Student: How does a nanobody grip a site where greasy side chains sit among charges and exposed backbone? The target is bacterial deoxynogalonate monooxygenase.

Target: MPGFEELDPKVTLADQFKTEEGPVVLVNLFTVDANEEDALVKAWSHDAAFMKTQPGYISTQLHKGIAGSSTFVNYAVWKDVESFRNAFTHPEFQHRIAQYPRTAIAKPHLFKKLAVDDHCVA

Starting nanobody: QVQLVETGGGLVQAGGSLRLSCVASGGTLDDAVFGWFRQAPGKERDFVAGINWANGNTYYQDSVKGRFTISRDNAKNTVYLQMNSLKPEDTAVYYCKAKNVLKARGSDDYEVWGRGTLVTVSS

Tutor: It must bury nonpolar surface without stranding polar groups. Every structure and binding change here is computed, not measured. Numbering runs sequentially along each chain.

Student: What does glutamate 111 to threonine do in the binder's CDR3?

Tutor: It is predicted to be neutral, so the starting design remains the incumbent. Glutamate grazes target Met1 and Gln94, threonine only Met1. Binder Lys99 loses a hydrogen bond to the target backbone without evident cost.

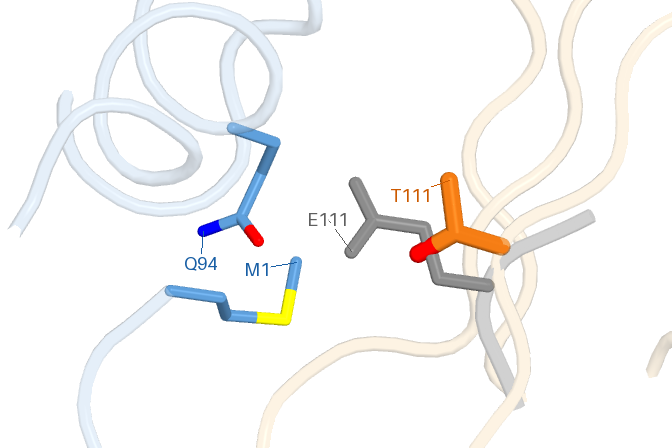
Glutamate 111 to threonine near Met1 and Gln94, with the old side chain gray, the new orange and target residues blue. Here and below, any dashes link polar atoms that lie close in one sampled model; the description keeps to bonds found in a majority of the models.

Student: Phenylalanine 34 to tyrosine, in CDR1?

Tutor: The modelled interaction gets much weaker, with no reliable pose. Phenylalanine only brushes target Pro91, so the added hydroxyl may instead disturb the nanobody's own packing.

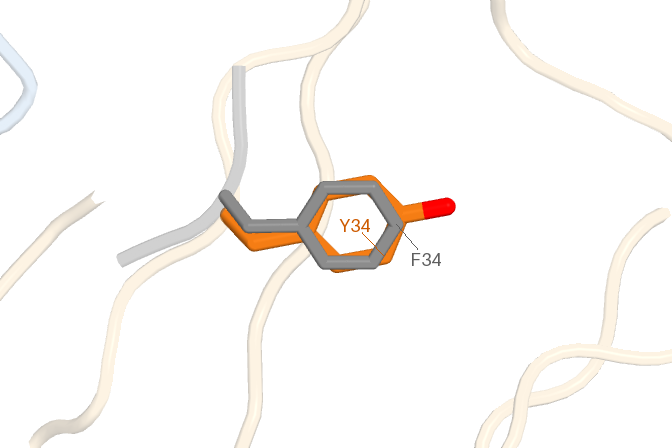
Phenylalanine 34 to tyrosine, with no target residue close enough to draw.

Student: Valine 33 to histidine, glycine 35 to isoleucine and alanine 104 to methionine?

Tutor: This is a far poorer predicted binder, and its placement is uncertain. Binder Val33 rests against target Thr89 and Pro91, while the glycine and alanine skim Pro91 and Phe4 respectively. All three substitutions add bulk, suggesting crowding, but none is isolated.

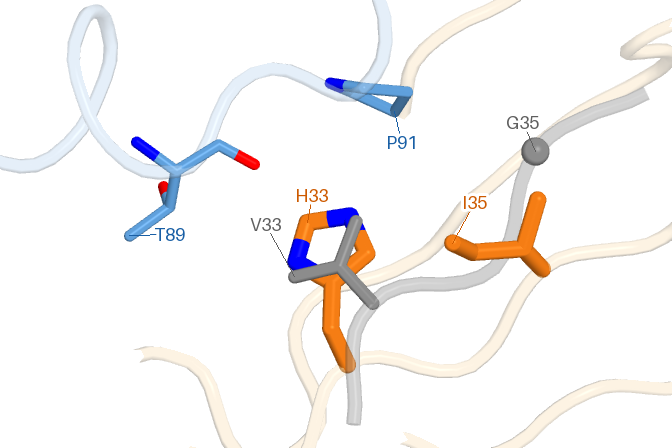
Valine 33 to histidine and glycine 35 to isoleucine, near target Thr89 and Pro91.

Student: Isoleucine 51 to proline, tyrosine 59 to glutamine and lysine 97 to arginine?

Tutor: They are predicted to be strongly deleterious, leaving no trustworthy pose. In the incumbent, Tyr59 and Lys97 hydrogen-bond to target Thr89 and His95 respectively. Those bonds may suffer, or proline may distort CDR2.

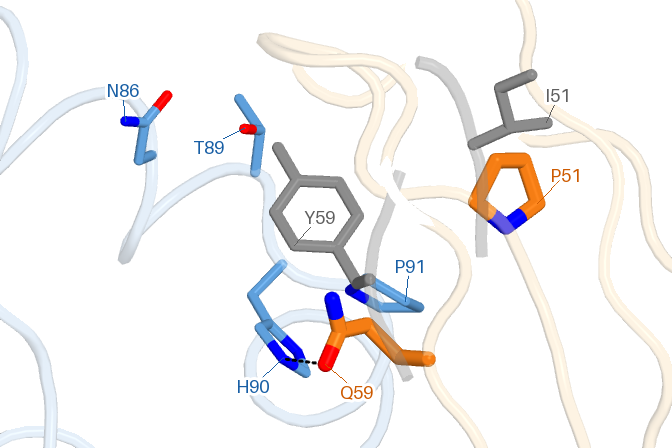
Tyrosine 59 to glutamine and isoleucine 51 to proline, near target Thr89, His90 and Pro91.

Student: Asparagine 57 to threonine, in CDR2?

Tutor: It is predicted to be beneficial and is carried forward. Either residue just grazes target Asn86, but binder Tyr59 gains a hydrogen bond to that residue's backbone, so the benefit may be indirect.

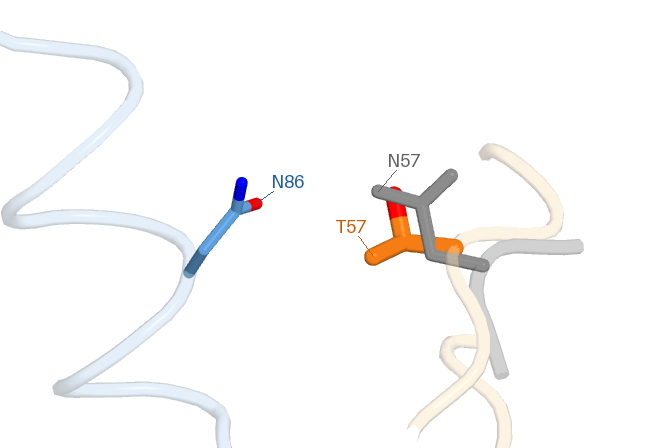
Asparagine 57 to threonine, beside target Asn86.

Student: Alanine 32 to tyrosine, threonine 57 to asparagine and lysine 99 to leucine?

Tutor: The variant is predicted to bind far more weakly and cannot be placed reliably. Leucine cannot reproduce lysine's side-chain hydrogen bonding at target Gln94. However, the previous gain is also reversed, and bulk is added where alanine makes no steady contact, so the cause is unresolved.

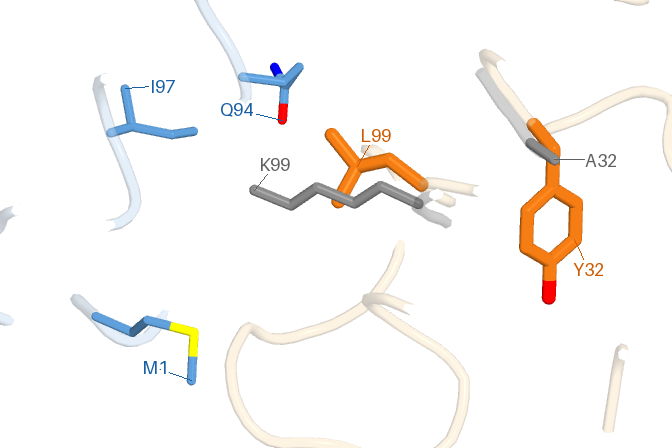
Lysine 99 to leucine and alanine 32 to tyrosine, with target Met1, Gln94 and Ile97.

Student: Leucine 102 to proline and glycine 106 to arginine, in CDR3?

Tutor: This is a better predicted binder and becomes the incumbent. Leucine contacts a hydrophobic patch of target Leu13, Ala14, Phe17 and Phe88, whereas proline lies against Met1 and Phe4. Arginine finds no steady partner, but binder Ala104 gains contact with target Glu5. The loop may settle differently, and neither substitution earns sole credit.

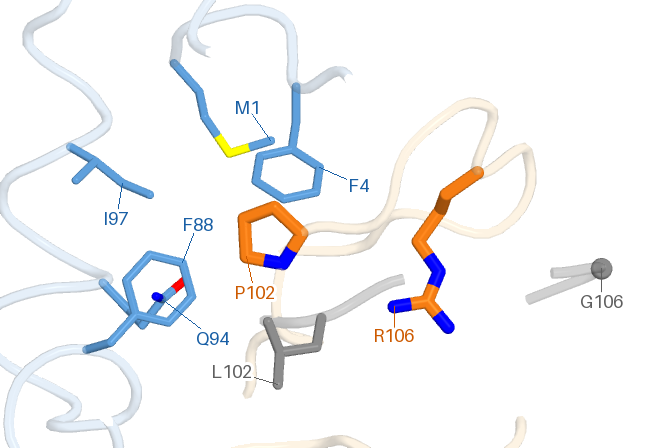
Leucine 102 to proline and glycine 106 to arginine, with the old binder overlaid on the new pose near target Met1, Phe4 and Phe88.

Student: Asparagine 52 to threonine, in CDR2?

Tutor: The modelled interaction gets weaker. Both residues hardly reach target Thr89, so direct contacts explain little, though binder Val33 loses touch with target Gln94.

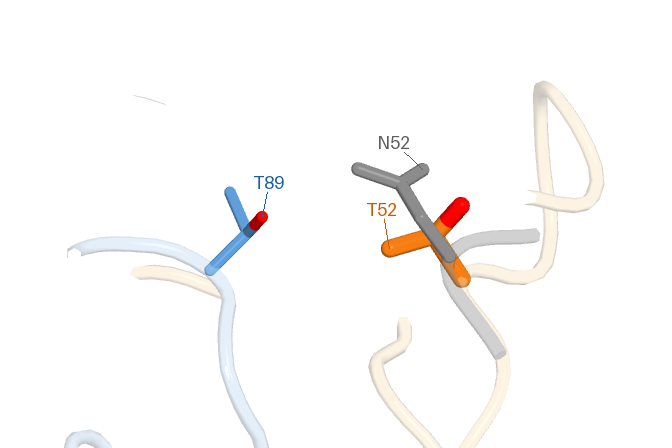
Asparagine 52 to threonine, beside target Thr89.

Student: Alanine 104 to serine?

Tutor: It is predicted to be deleterious. Alanine nestles against target Phe4, Glu5 and Glu6, while serine holds no steady contact, and binder Pro102 loses target Phe4. In this loop arrangement, the hydroxyl apparently lacks a partner.

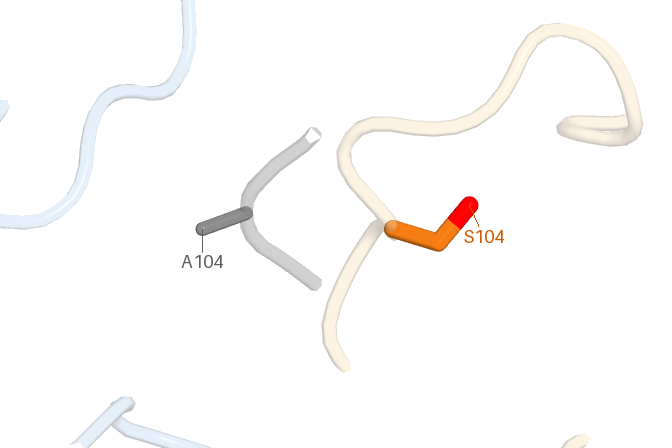
Alanine 104 to serine, with the old binder overlaid on the new pose and no target residue close enough to draw.

Student: Tyrosine 59 to threonine, proline 102 to phenylalanine and alanine 104 to serine?

Tutor: The combination is predicted to bind more tightly, and all three are kept. The pose shifts. Threonine trades tyrosine's hydrogen bonds with target Asn86 and Thr89 for one with Glu92, while binder Asn52 now bonds to Thr89. Phenylalanine reaches the hydrophobic patch that proline had left, a plausible home for an aromatic ring. Serine now hydrogen-bonds to the backbone of target Phe4, suggesting that its value depends on its neighbours.

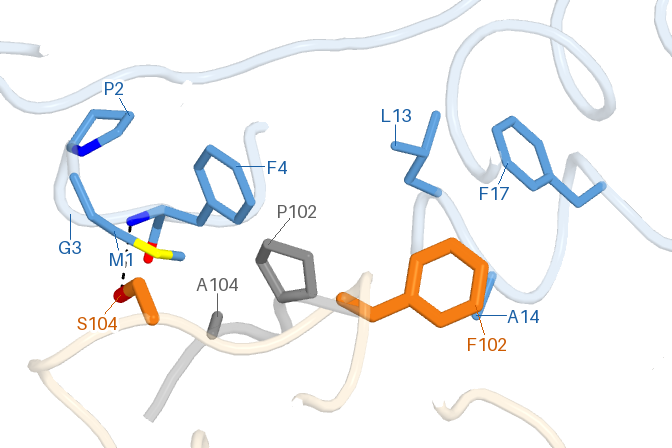
Proline 102 to phenylalanine and alanine 104 to serine, near target Gly3, Phe4, Leu13, Ala14 and Phe17.

Student: Aspartate 31 to asparagine, threonine 59 to tyrosine and arginine 106 to glycine?

Tutor: That makes a much poorer predicted binder. The incumbent's Arg106 now forms a salt bridge with target Glu5 and touches Gly3 and Ile105, all lost with glycine. Tyrosine recovers its earlier contacts as the pose shifts, but the bond to target Glu92 goes, as do binder Asn52's bonds. Position 31 has no steady contact either way.

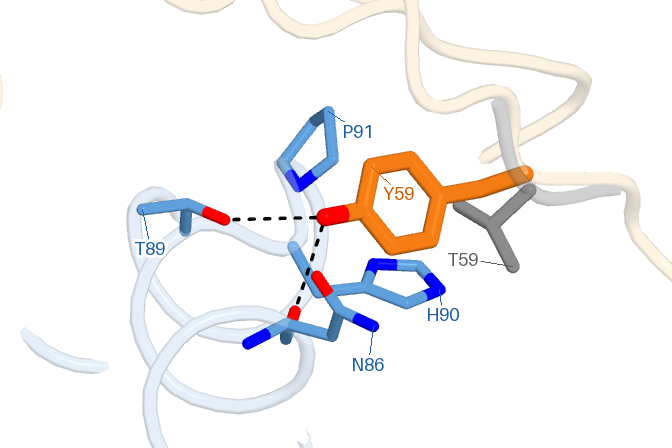
Threonine 59 to tyrosine, with the old binder overlaid on the new pose near target Asn86, Thr89, His90 and Pro91.

Student: Isoleucine 51 to alanine?

Tutor: The modelled interaction gets far weaker. Both residues merely skim target Pro91, yet distant contacts change, including loss of binder Ser104's bond to target Phe4. Isoleucine may support the fold that positions the loops.

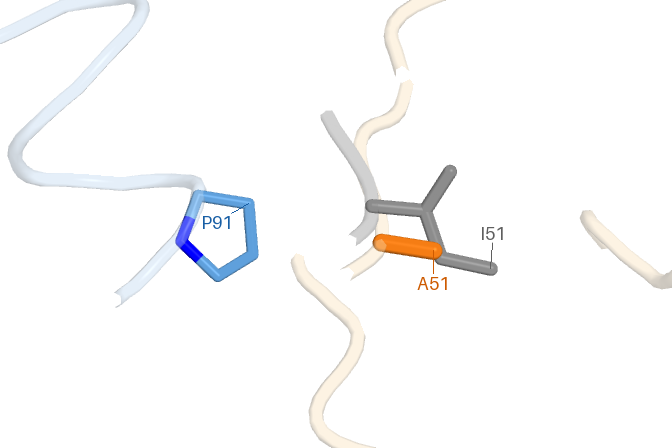
Isoleucine 51 to alanine, near target Pro91.

Student: Threonine 59 to arginine, arginine 105 to alanine and arginine 106 to lysine?

Tutor: Together they are predicted to be strongly deleterious. Binder Arg59 gains a salt bridge with target Glu92. But alanine drops binder Arg105's hydrogen bonds to the backbone of target Met1, Pro2, Arg102 and Ala104, and lysine keeps neither Arg106's packing nor its salt bridge. These losses plausibly outweigh the gain.

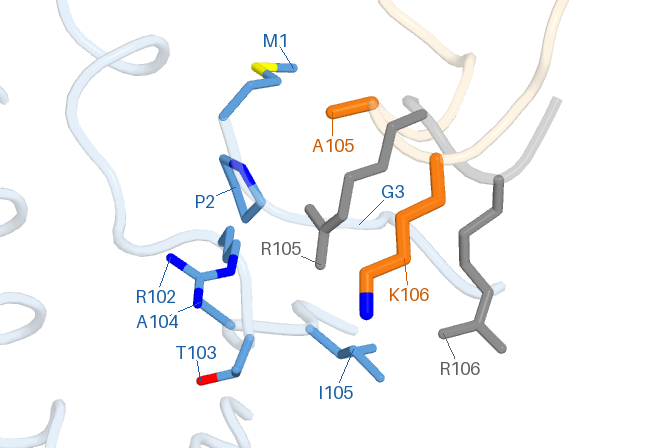
Arginine 105 to alanine and arginine 106 to lysine, near target Met1, Pro2, Arg102 and Ile105.

Student: Lysine 99 to arginine?

Tutor: Predicted binding is about unchanged, and the incumbent stays. Both long, cationic side chains lean on target Met1 and hydrogen-bond to Gln94.

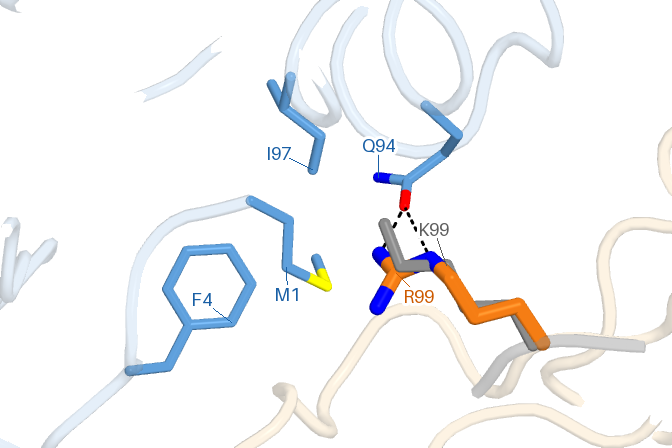
Lysine 99 to arginine, near target Met1 and Gln94.

Student: Isoleucine 51 to valine, lysine 99 to proline and serine 104 to aspartate?

Tutor: This variant is predicted to bind much more weakly, with no dependable pose. Proline cannot supply lysine's bond to target Gln94, aspartate may be repelled by target Glu5, and valine may weaken internal packing. Any could contribute.

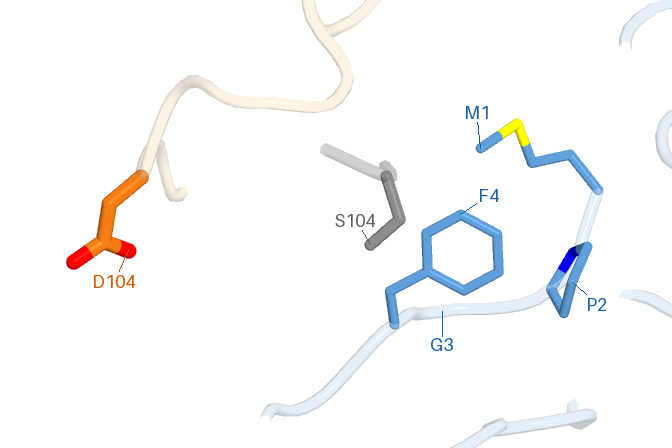
Serine 104 to aspartate, with the variant overlaid on the earlier pose near target Met1 through Phe4.

Student: Valine 101 to histidine and arginine 105 to glutamine?

Tutor: The pair gives a poorer predicted binder. Histidine retains valine's contacts with target Thr89 and Gln94, but glutamine replaces none of arginine's backbone bonds. Binder Arg106 also loses its bridge to target Glu5.

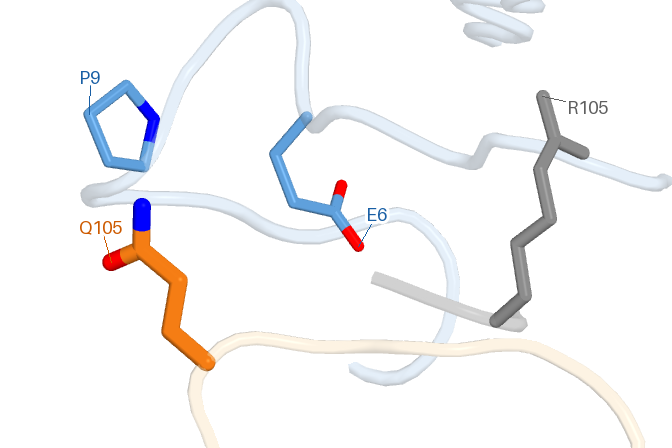
Arginine 105 to glutamine, with the old binder overlaid on the new pose near target Glu6 and Pro9.

Student: Arginine 105 to aspartate?

Tutor: It is predicted to be neutral and is not kept. Arginine's backbone bonds vanish, but aspartate forms a salt bridge with target Arg102. Binder Arg106 exchanges its Glu5 bridge for a bond to target Arg102's backbone. The new pairings may offset the losses.

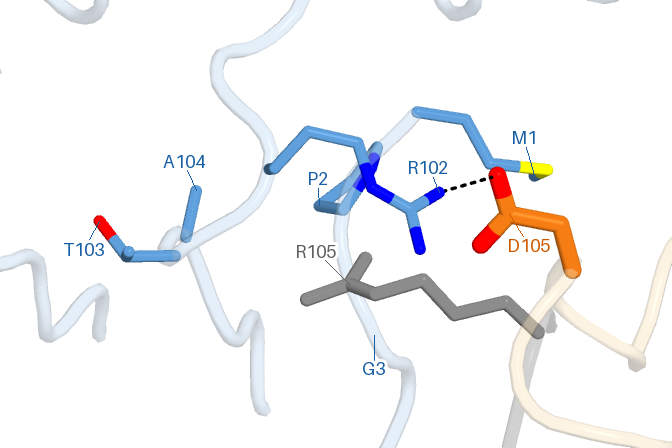
Arginine 105 to aspartate, near target Met1 and Arg102.

Student: Which design is best overall?

Tutor: The incumbent carrying Thr57, Thr59, Phe102, Ser104 and Arg106. It is predicted to bind far more tightly than the start, with a confidently modelled interface.

Its sequence: QVQLVETGGGLVQAGGSLRLSCVASGGTLDDAVFGWFRQAPGKERDFVAGINWANGTTTYQDSVKGRFTISRDNAKNTVYLQMNSLKPEDTAVYYCKAKNVFKSRRSDDYEVWGRGTLVTVSS

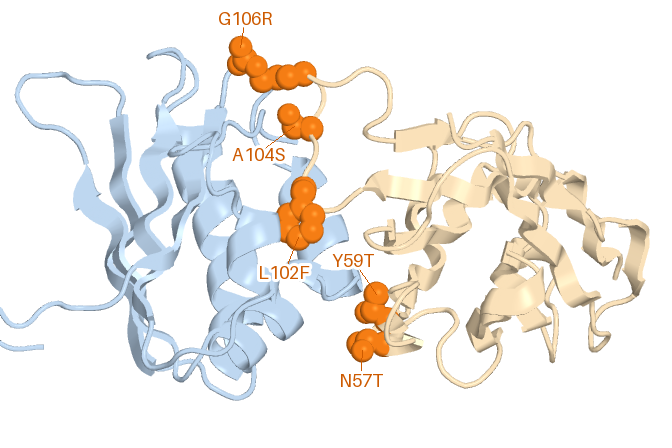
The final complex, with the target pale blue, the binder pale orange and side chains differing from the start as orange spheres.

Student: What does this target want from a binder?

Tutor: In CDR3, the predictions favor a hydrophobic residue at 102 against the patch around target Phe17 and Phe88, lysine or arginine at 99 for target Gln94, and arginine at 106 near target Glu5. Position 104 suits alanine or serine, depending on its neighbours, and 105 suits a side chain that finds a polar partner, either arginine or aspartate. In CDR2, they favor Asn52, Thr57 and Thr59, compact polar residues along target Thr89 to Glu92. Several of these preferences rest on combined substitutions.

They disfavor changing binder Phe34 to tyrosine or shrinking Ile51, although both hardly touch the target. Less certainly, they argue against bulkier CDR1 residues, nonpolar residues at 99, and removing both arginines at 105 and 106.